Client: What surface does the binder cover on this target, the tetratricopeptide repeat group 5 domain-containing protein from Selenomonadales?

Consultant: A mostly helical face, where hydrophobic side chains lie among charged and polar ones. All structures and binding effects here are inferred by computation, not observed.

Client: The target sequence is: MAASPQIINRLACQDKDGIIQYLTAAGQVQDNAAAQNQWFDDMNRVRQTLPMVLNLDELLAICEAVLTAYPKANNALFQRAIILNDKGEYQDALTIINQIYPLMTGGKKPALFLKVQLLKCLGAPVSEINDVLTELEGLG

The starting design, a 79-residue minibinder, is: MSRREARRLYRRTLRAIARLSKSDAERRRYLRLARMGMRGEGMKDDDDSDEDFDAFAGVMSAREFRSFLELLRELLALN

In silico complex, binder last:
């Protein structure tokens, strides 16, 4: 996973406002798959450093700003689901995963790994969890 | 969590699969699932550009890998 120099440098300098401004602006690029993937990787890098520079609420706010402009942005929706899971908002995260999964052209394995964890946290029947595991096996 | 810790958890999961599986088919299934989790965790670095949304492999951090392996052990114990 390769974060951009703009994120690596700002993390090293603990530049919270610079990270928020950069990611909020970069997330507005929704017509270029490479830009969407780079934004996603940058969000992952910042999330991996929590709570050193940003906290979960600040990271979520970046997603919300992107989704205000682009409500169907799959990269931002997926990041929102990841963050909601980290916050213990399991049903809200699951709703998002179910919404975006049929539309995804890549990243289906990570989405199903997340879905299995969400179903477990919500106390879903073993049969439902096993159905998702079967679909995950089919992807691999 | 370090990669050494992740490998330790993986080996514990393999031992649990061996101990708790009730059939060869169940054992093979859970070994496949555990290996899929291990491969996802190991793909988070320089290989990001090879597969589009597999750049999302960073979603499967060492913490998330641990949680997935724990889930597999819990499901095995229920069966």
């Amino acid at each position: 996973m390769a974060a951009s120099p703009q994120i690596i440098n700002r993390l090293a300098c603990q530049d919270k406002d610079g990270i928020i401004q950069y990611l909020t602006a970069a997330g507005q690029v929704q017509d270029n798959a490479a830009a969407q993937n780079q934004w996603f990787d940058d969000m992952n890098r910042v999330r991996q450093t929590l709570p050193m520079v940003l906290n979960l609420d600040e990271l979520l706010a970046i997603c919300e700003a992107v989704l205000t402009a682009y409500p169907k942005a799959n990269n931002a929706l997926f990041q929102r689901a990841i963050i909601l899971n980290d916050k213990g908002e399991y049903q809200d995260a699951l709703t998002i995963i179910n919404q975006i999964y049929p539309l995804m052209t890549g990243g289906k394995k990570p989405a199903l790994f997340l879905k299995v964890q969400l179903l477990k946290c919500l106390g879903a029947p073993v049969s439902e969890i096993n159905d998702v595991l079967t679909e995950l096996e089919g992807l691999g | 969590m370090s990669r050494r810790e992740a490998r330790r958890l993986y080996r514990r999961t393999l031992r649990a699969i061996a101990r708790l599986s009730k059939s060869d088919a169940e054992r093979r299934r859970y070994l496949r699932l555990a290996r899929m989790g291990m491969r996802g965790e190991g793909m988070k670095d320089d290989d990001d550009s090879d597969e589009d949304f597999d750049a999302f492999a960073g979603v499967m951090s060492a913490r998330e890998f641990r949680s997935f392996l724990e889930l597999l052990r819990e499901l095995l114990a229920l069966n």

Taking that as the reference, what does the binder mutation L75W do?

Consultant: L75, in helix 4, packs against the target's V126. The variant ranks far lower and cannot be placed on the target with confidence. Tryptophan is probably too bulky for this spot.

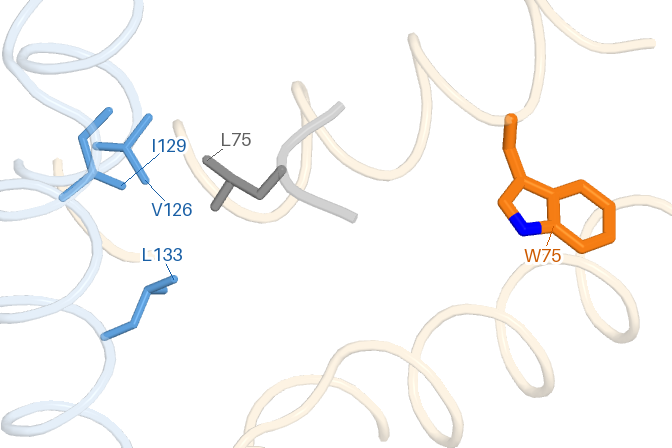
L75W overlaid on the earlier pose near V126, I129 and L133, with the old side chain gray, the new one orange and target residues blue. The close-ups each come from a single predicted structure, whose polar contacts are dashed; a bond that most other predictions lack is treated as absent in the text.

Client: What about F56D, in helix 3?

Consultant: F56 rests against the target's F40, F78 and P110. Predicted binding is much stronger with aspartate, and this becomes the reference. D56 makes no consistent contact, while the binder's M36 gains one with the target's G140. Shedding the ring may let the binder settle better, though the contacts hardly explain so large a gain.

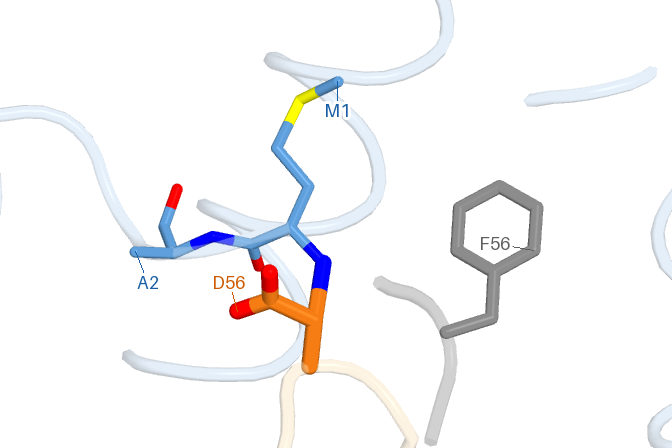
F56D near the target's M1 and A2, with the old binder overlaid on the new pose.

Client: And S67N, in helix 4?

Consultant: S67 hydrogen-bonds to the target's Q117 and K120. The variant ranks about level, so serine stays. Asparagine packs against Q117 instead, which suggests those hydrogen bonds are replaceable.

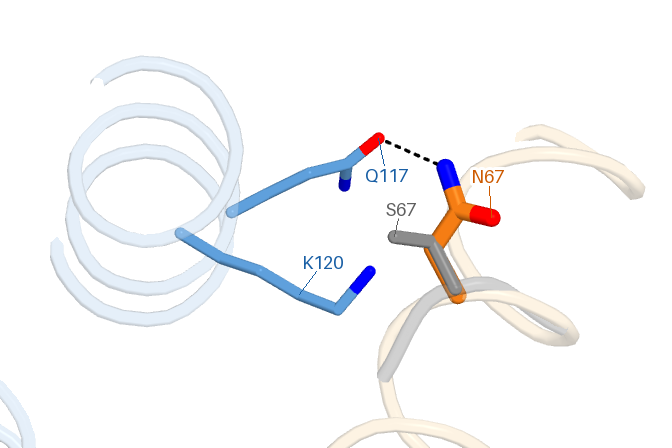
S67N beside the target's Q117 and K120.

Client: How does reversing a charge with E64K fare?

Consultant: E64, in helix 4, sits near the like-charged D86 of the target. This variant scores far below the reference. Lysine forms a salt bridge with D86 and a backbone hydrogen bond to the target's Q117, but approaches the target's positive R47, and the binder's R63 loses its own bridge to D86. The new pair seems to displace an existing one while adding repulsion.

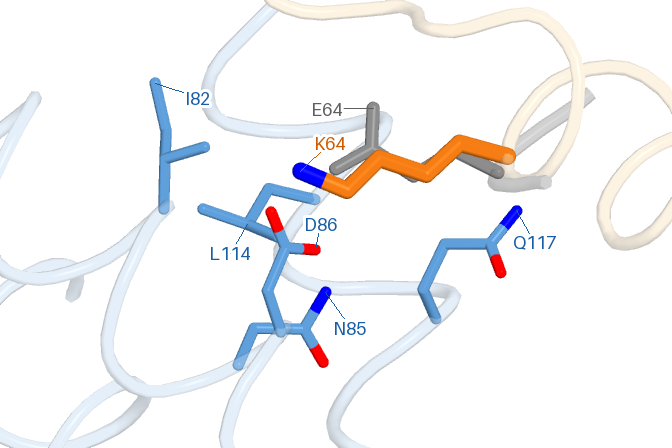
E64K among the target's I82, N85, D86, L114 and Q117.

Client: What happens with E74Q?

Consultant: E74, in helix 4, only grazes the target's K120. The variant ranks worse. Glutamine grazes K120 too, and the binder's M36 loses touch with the target's G140. The local contacts offer no clear reason.

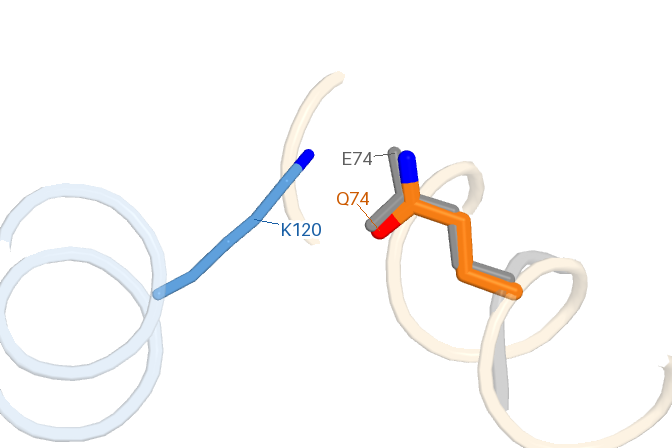
E74Q beside the target's K120.

Client: And returning to position 56 with D56T?

Consultant: The aspartate has no stable partner on the target. Threonine is inferior by the score. It brushes the target's P110, the pose shifts, and the binder's M36 again parts from the target's G140. Aspartate leads both alternatives, perhaps through its effect on how the binder sits.

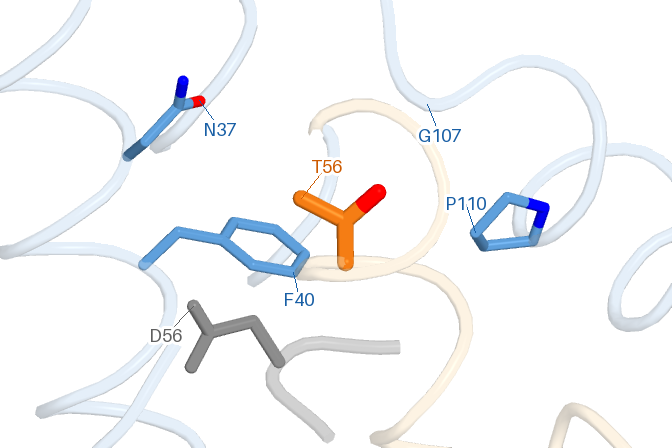
D56T near the target's N37, F40, G107 and P110, with the old binder overlaid on the new pose.

Client: What does F68E do?

Consultant: F68, in helix 4, nestles among the target's F113, V116, L133 and L136. Predicted binding is far weaker. The binder adopts a different pose, in which glutamate has no lasting contact. Burying a charge in that hydrophobic patch would be costly, so the ring probably serves as an anchor.

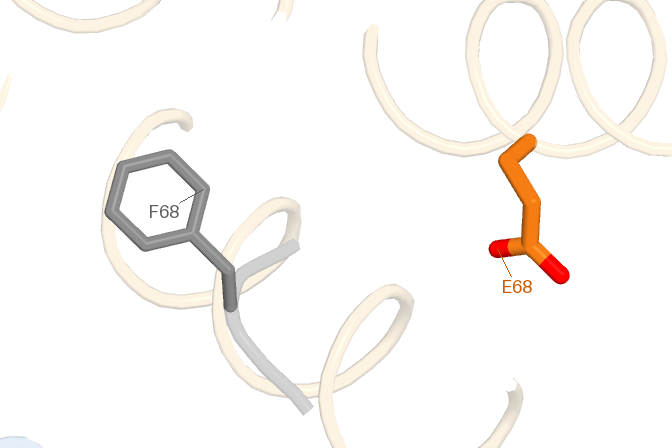
F68E with the old binder overlaid on the new pose and no target residue close enough to draw.

Client: How about L75E?

Consultant: The binder's L75 still lies against the target's V126. Glutamate ranks much lower, and the prediction yields no reliable pose. Together with tryptophan, this suggests the site needs a side chain both nonpolar and moderate in size.

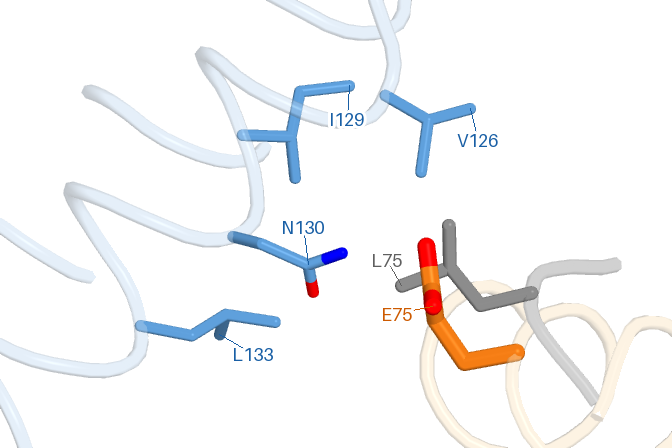
L75E near the target's V126, I129, N130 and L133.

Client: What of R29Y, in helix 2?

Consultant: R29 hydrogen-bonds to the target's N130, including its backbone, and both packs and forms a salt bridge with the target's E137. The variant is far inferior by the score, and its placement is uncertain. Tyrosine lacks arginine's charge and multiple hydrogen-bond donors, so it presumably cannot sustain that network.

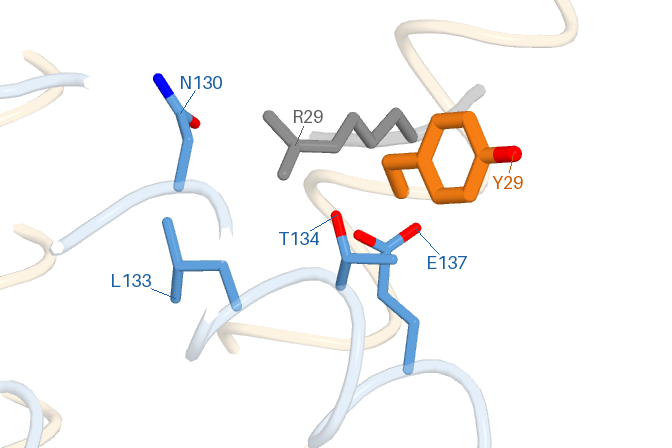
R29Y overlaid on the earlier pose near the target's N130, L133, T134 and E137.

Client: And L33F, one turn along?

Consultant: L33 packs against the target's L133 and E137. Phenylalanine scores far below it, and no convincing pose emerges. Hydrophobicity alone seems insufficient here, since a rigid ring may not fit the space that leucine fills.

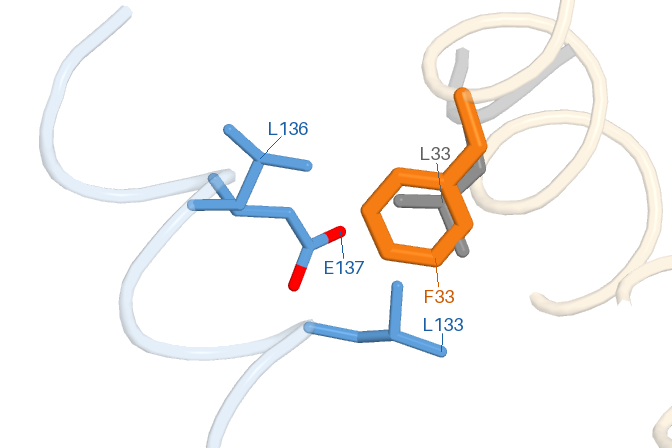
L33F near the target's L133, L136 and E137.

Client: What does G37A bring?

Consultant: G37, in helix 2, makes only glancing contact with the target's F113. The variant ranks higher and is carried forward as the reference. Alanine's contact is still faint, and the binder's E64 is no longer close to the target's D86. The gain may come from that eased repulsion, or from alanine steadying the helix better than glycine.

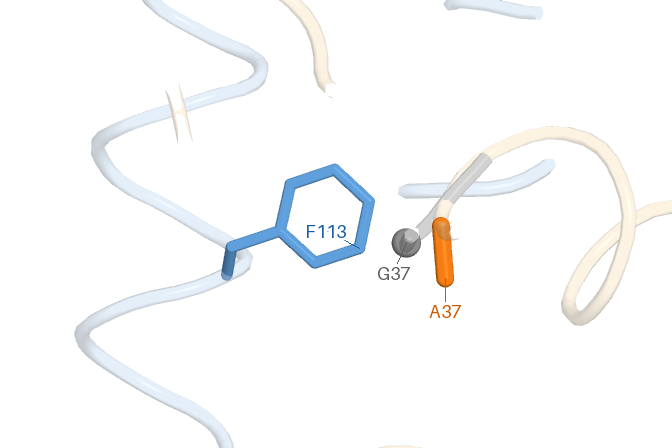
G37A beside the target's F113.

Client: And its neighbour, with M36Q?

Consultant: M36 leans on the target's L136 and G140. Predicted binding is weaker. Glutamine keeps both contacts and adds hydrogen bonds to the backbone of each. These may not repay the cost of stripping water from an amide, so a nonpolar side chain appears to suit the site better.

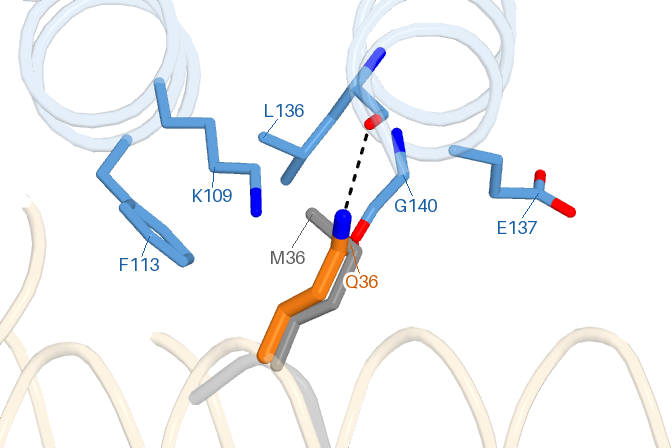
M36Q among the target's K109, F113, L136, E137 and G140.

Client: How does L33M compare?

Consultant: The binder's L33 now touches the target's L133, L136 and E137. The variant ranks far worse, with no dependable pose. As neither a flexible chain nor a ring substitutes, leucine's branched shape is probably what matters.

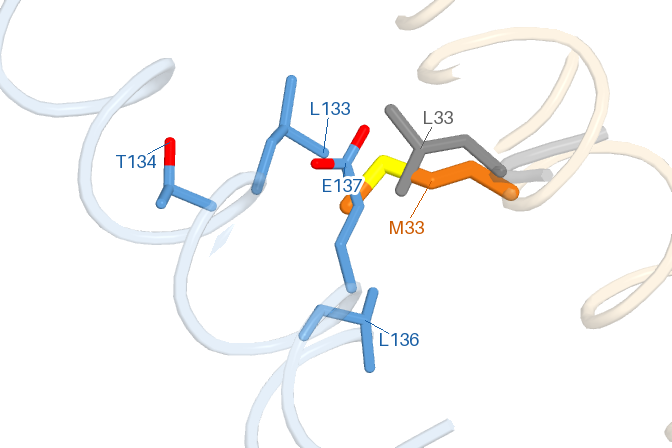
L33M near the target's L133, T134, L136 and E137.

Client: What about E74L?

Consultant: The binder's E74 just skims the target's K120. The score is essentially unchanged, and glutamate stays. The pose shifts, and leucine finds no regular partner. Since leucine also removes the charge, charge loss alone is unlikely to explain glutamine's lower rank.

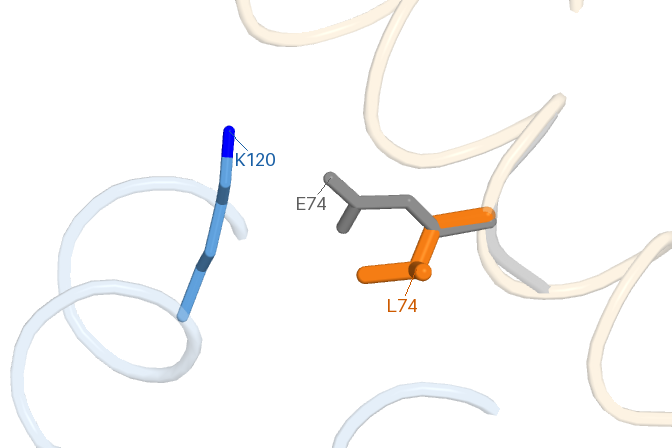
E74L near the target's K120.

Client: And the same substitution at E64L?

Consultant: The binder's E64 now has only faint contact with the target's Q117. This variant scores above the reference and replaces it. The pose shifts, and leucine packs against the target's F113 and Q117. It likely extends the hydrophobic contact while avoiding the charge conflicts that glutamate and lysine can meet here.

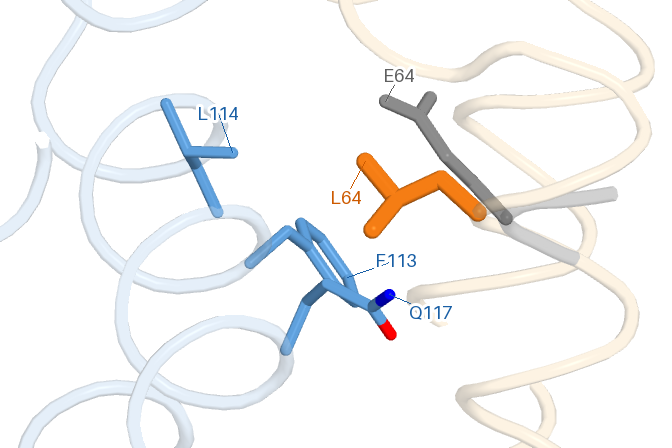
E64L beside the target's F113, L114 and Q117.

Client: What does F53W change?

Consultant: F53 sits in a binder loop with no persistent target contact. The variant ranks much the same and is not kept. Tryptophan makes no steady contact either, so the larger ring apparently adds nothing.

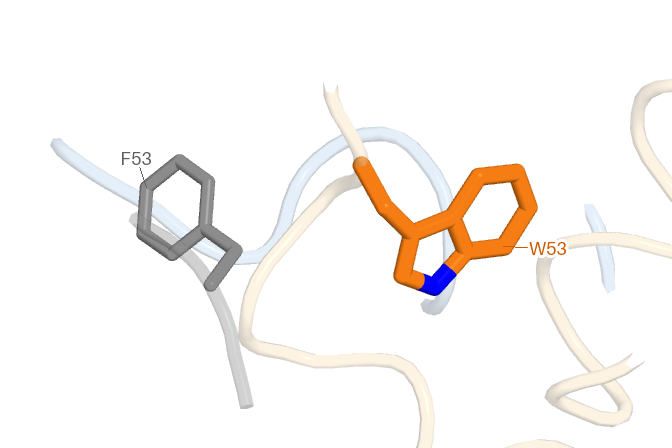
F53W with the old binder overlaid on the new pose and no target residue within drawing range.

Client: And V59Q, in helix 3?

Consultant: V59 packs against the target's F40, I82 and P110. Predicted binding is about equal, so valine remains. Glutamine keeps only P110, and the binder's M36 loses the target's G140. Valine's packing thus seems dispensable, and the G140 contact does not reliably track the ranking.

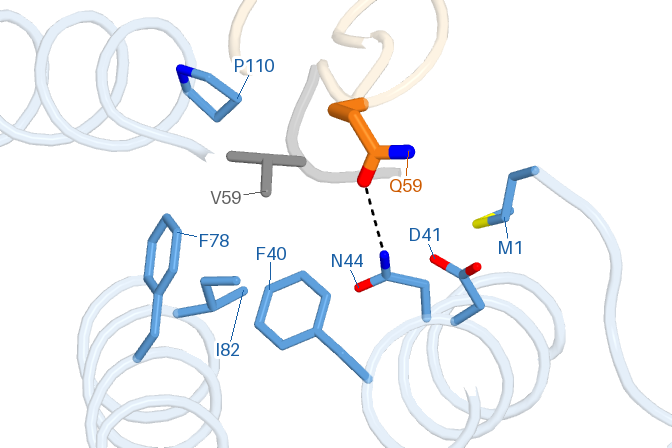
V59Q near the target's F40, F78, I82 and P110.

Client: How does S67N fare on the present reference?

Consultant: The binder's S67 still hydrogen-bonds to the target's Q117 and K120. Again the two rank alike, and serine is retained. Asparagine both packs against Q117 and hydrogen-bonds to it, while the binder's E74 gains a salt bridge with K120. The exchanges may simply balance.

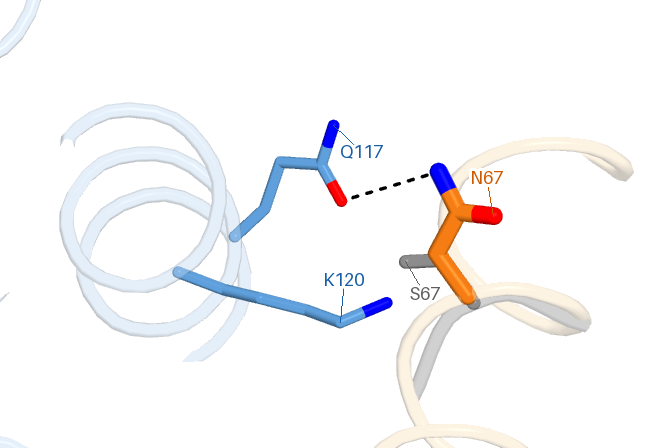
S67N in the updated design, beside the target's Q117 and K120.

Client: What about E70R, in helix 4?

Consultant: E70 forms a salt bridge with the target's K120. The variant scores on a par with the reference, which stands. Arginine puts a positive charge near that lysine, so the bridge seems to contribute little, perhaps because water screens the charges.

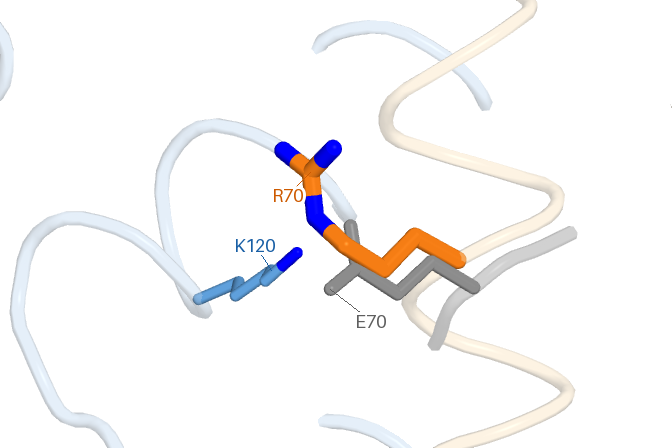
E70R beside the target's K120.

Client: Which design is best overall?

Consultant: The one carrying F56D, G37A and E64L, which ranks far higher than the start and has a confidently predicted interface. In this model, the binder's D56 and A37 pack against the target's P110 and F113, respectively.

Its sequence is: MSRREARRLYRRTLRAIARLSKSDAERRRYLRLARMAMRGEGMKDDDDSDEDFDADAGVMSARLFRSFLELLRELLALN

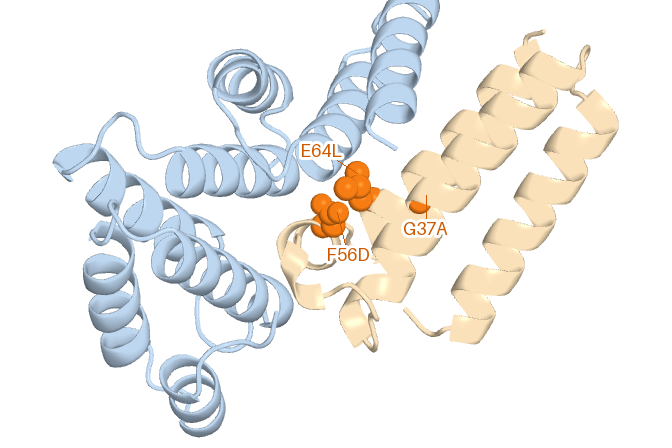
The final complex, with the target pale blue, the binder pale orange and side chains that differ from the start as orange spheres.

Client: So what does this target want from a binder?

Consultant: The predictions favor well-fitted hydrophobic side chains on binder helices 2 and 4. That means F68 in the target's patch of F113, V116, L133 and L136, and leucines at 33 against the target's L133, at 64 against its F113, and at 75 against its V126. They also favor methionine at binder position 36, alanine at 37, aspartate at 56, and R29 to engage the target's N130 and E137. Binder positions 53, 59, 67 and 70 tolerate the replacements tried.

The models argue against large rings at binder positions 29, 33, 56 and 75, methionine at 33, threonine at 56, glutamine at 36 or 74, glutamate at 68 or 75, and lysine at 64. An added hydrogen bond or salt bridge is no guarantee of stronger predicted binding, and fit to the hydrophobic surface appears to count for more.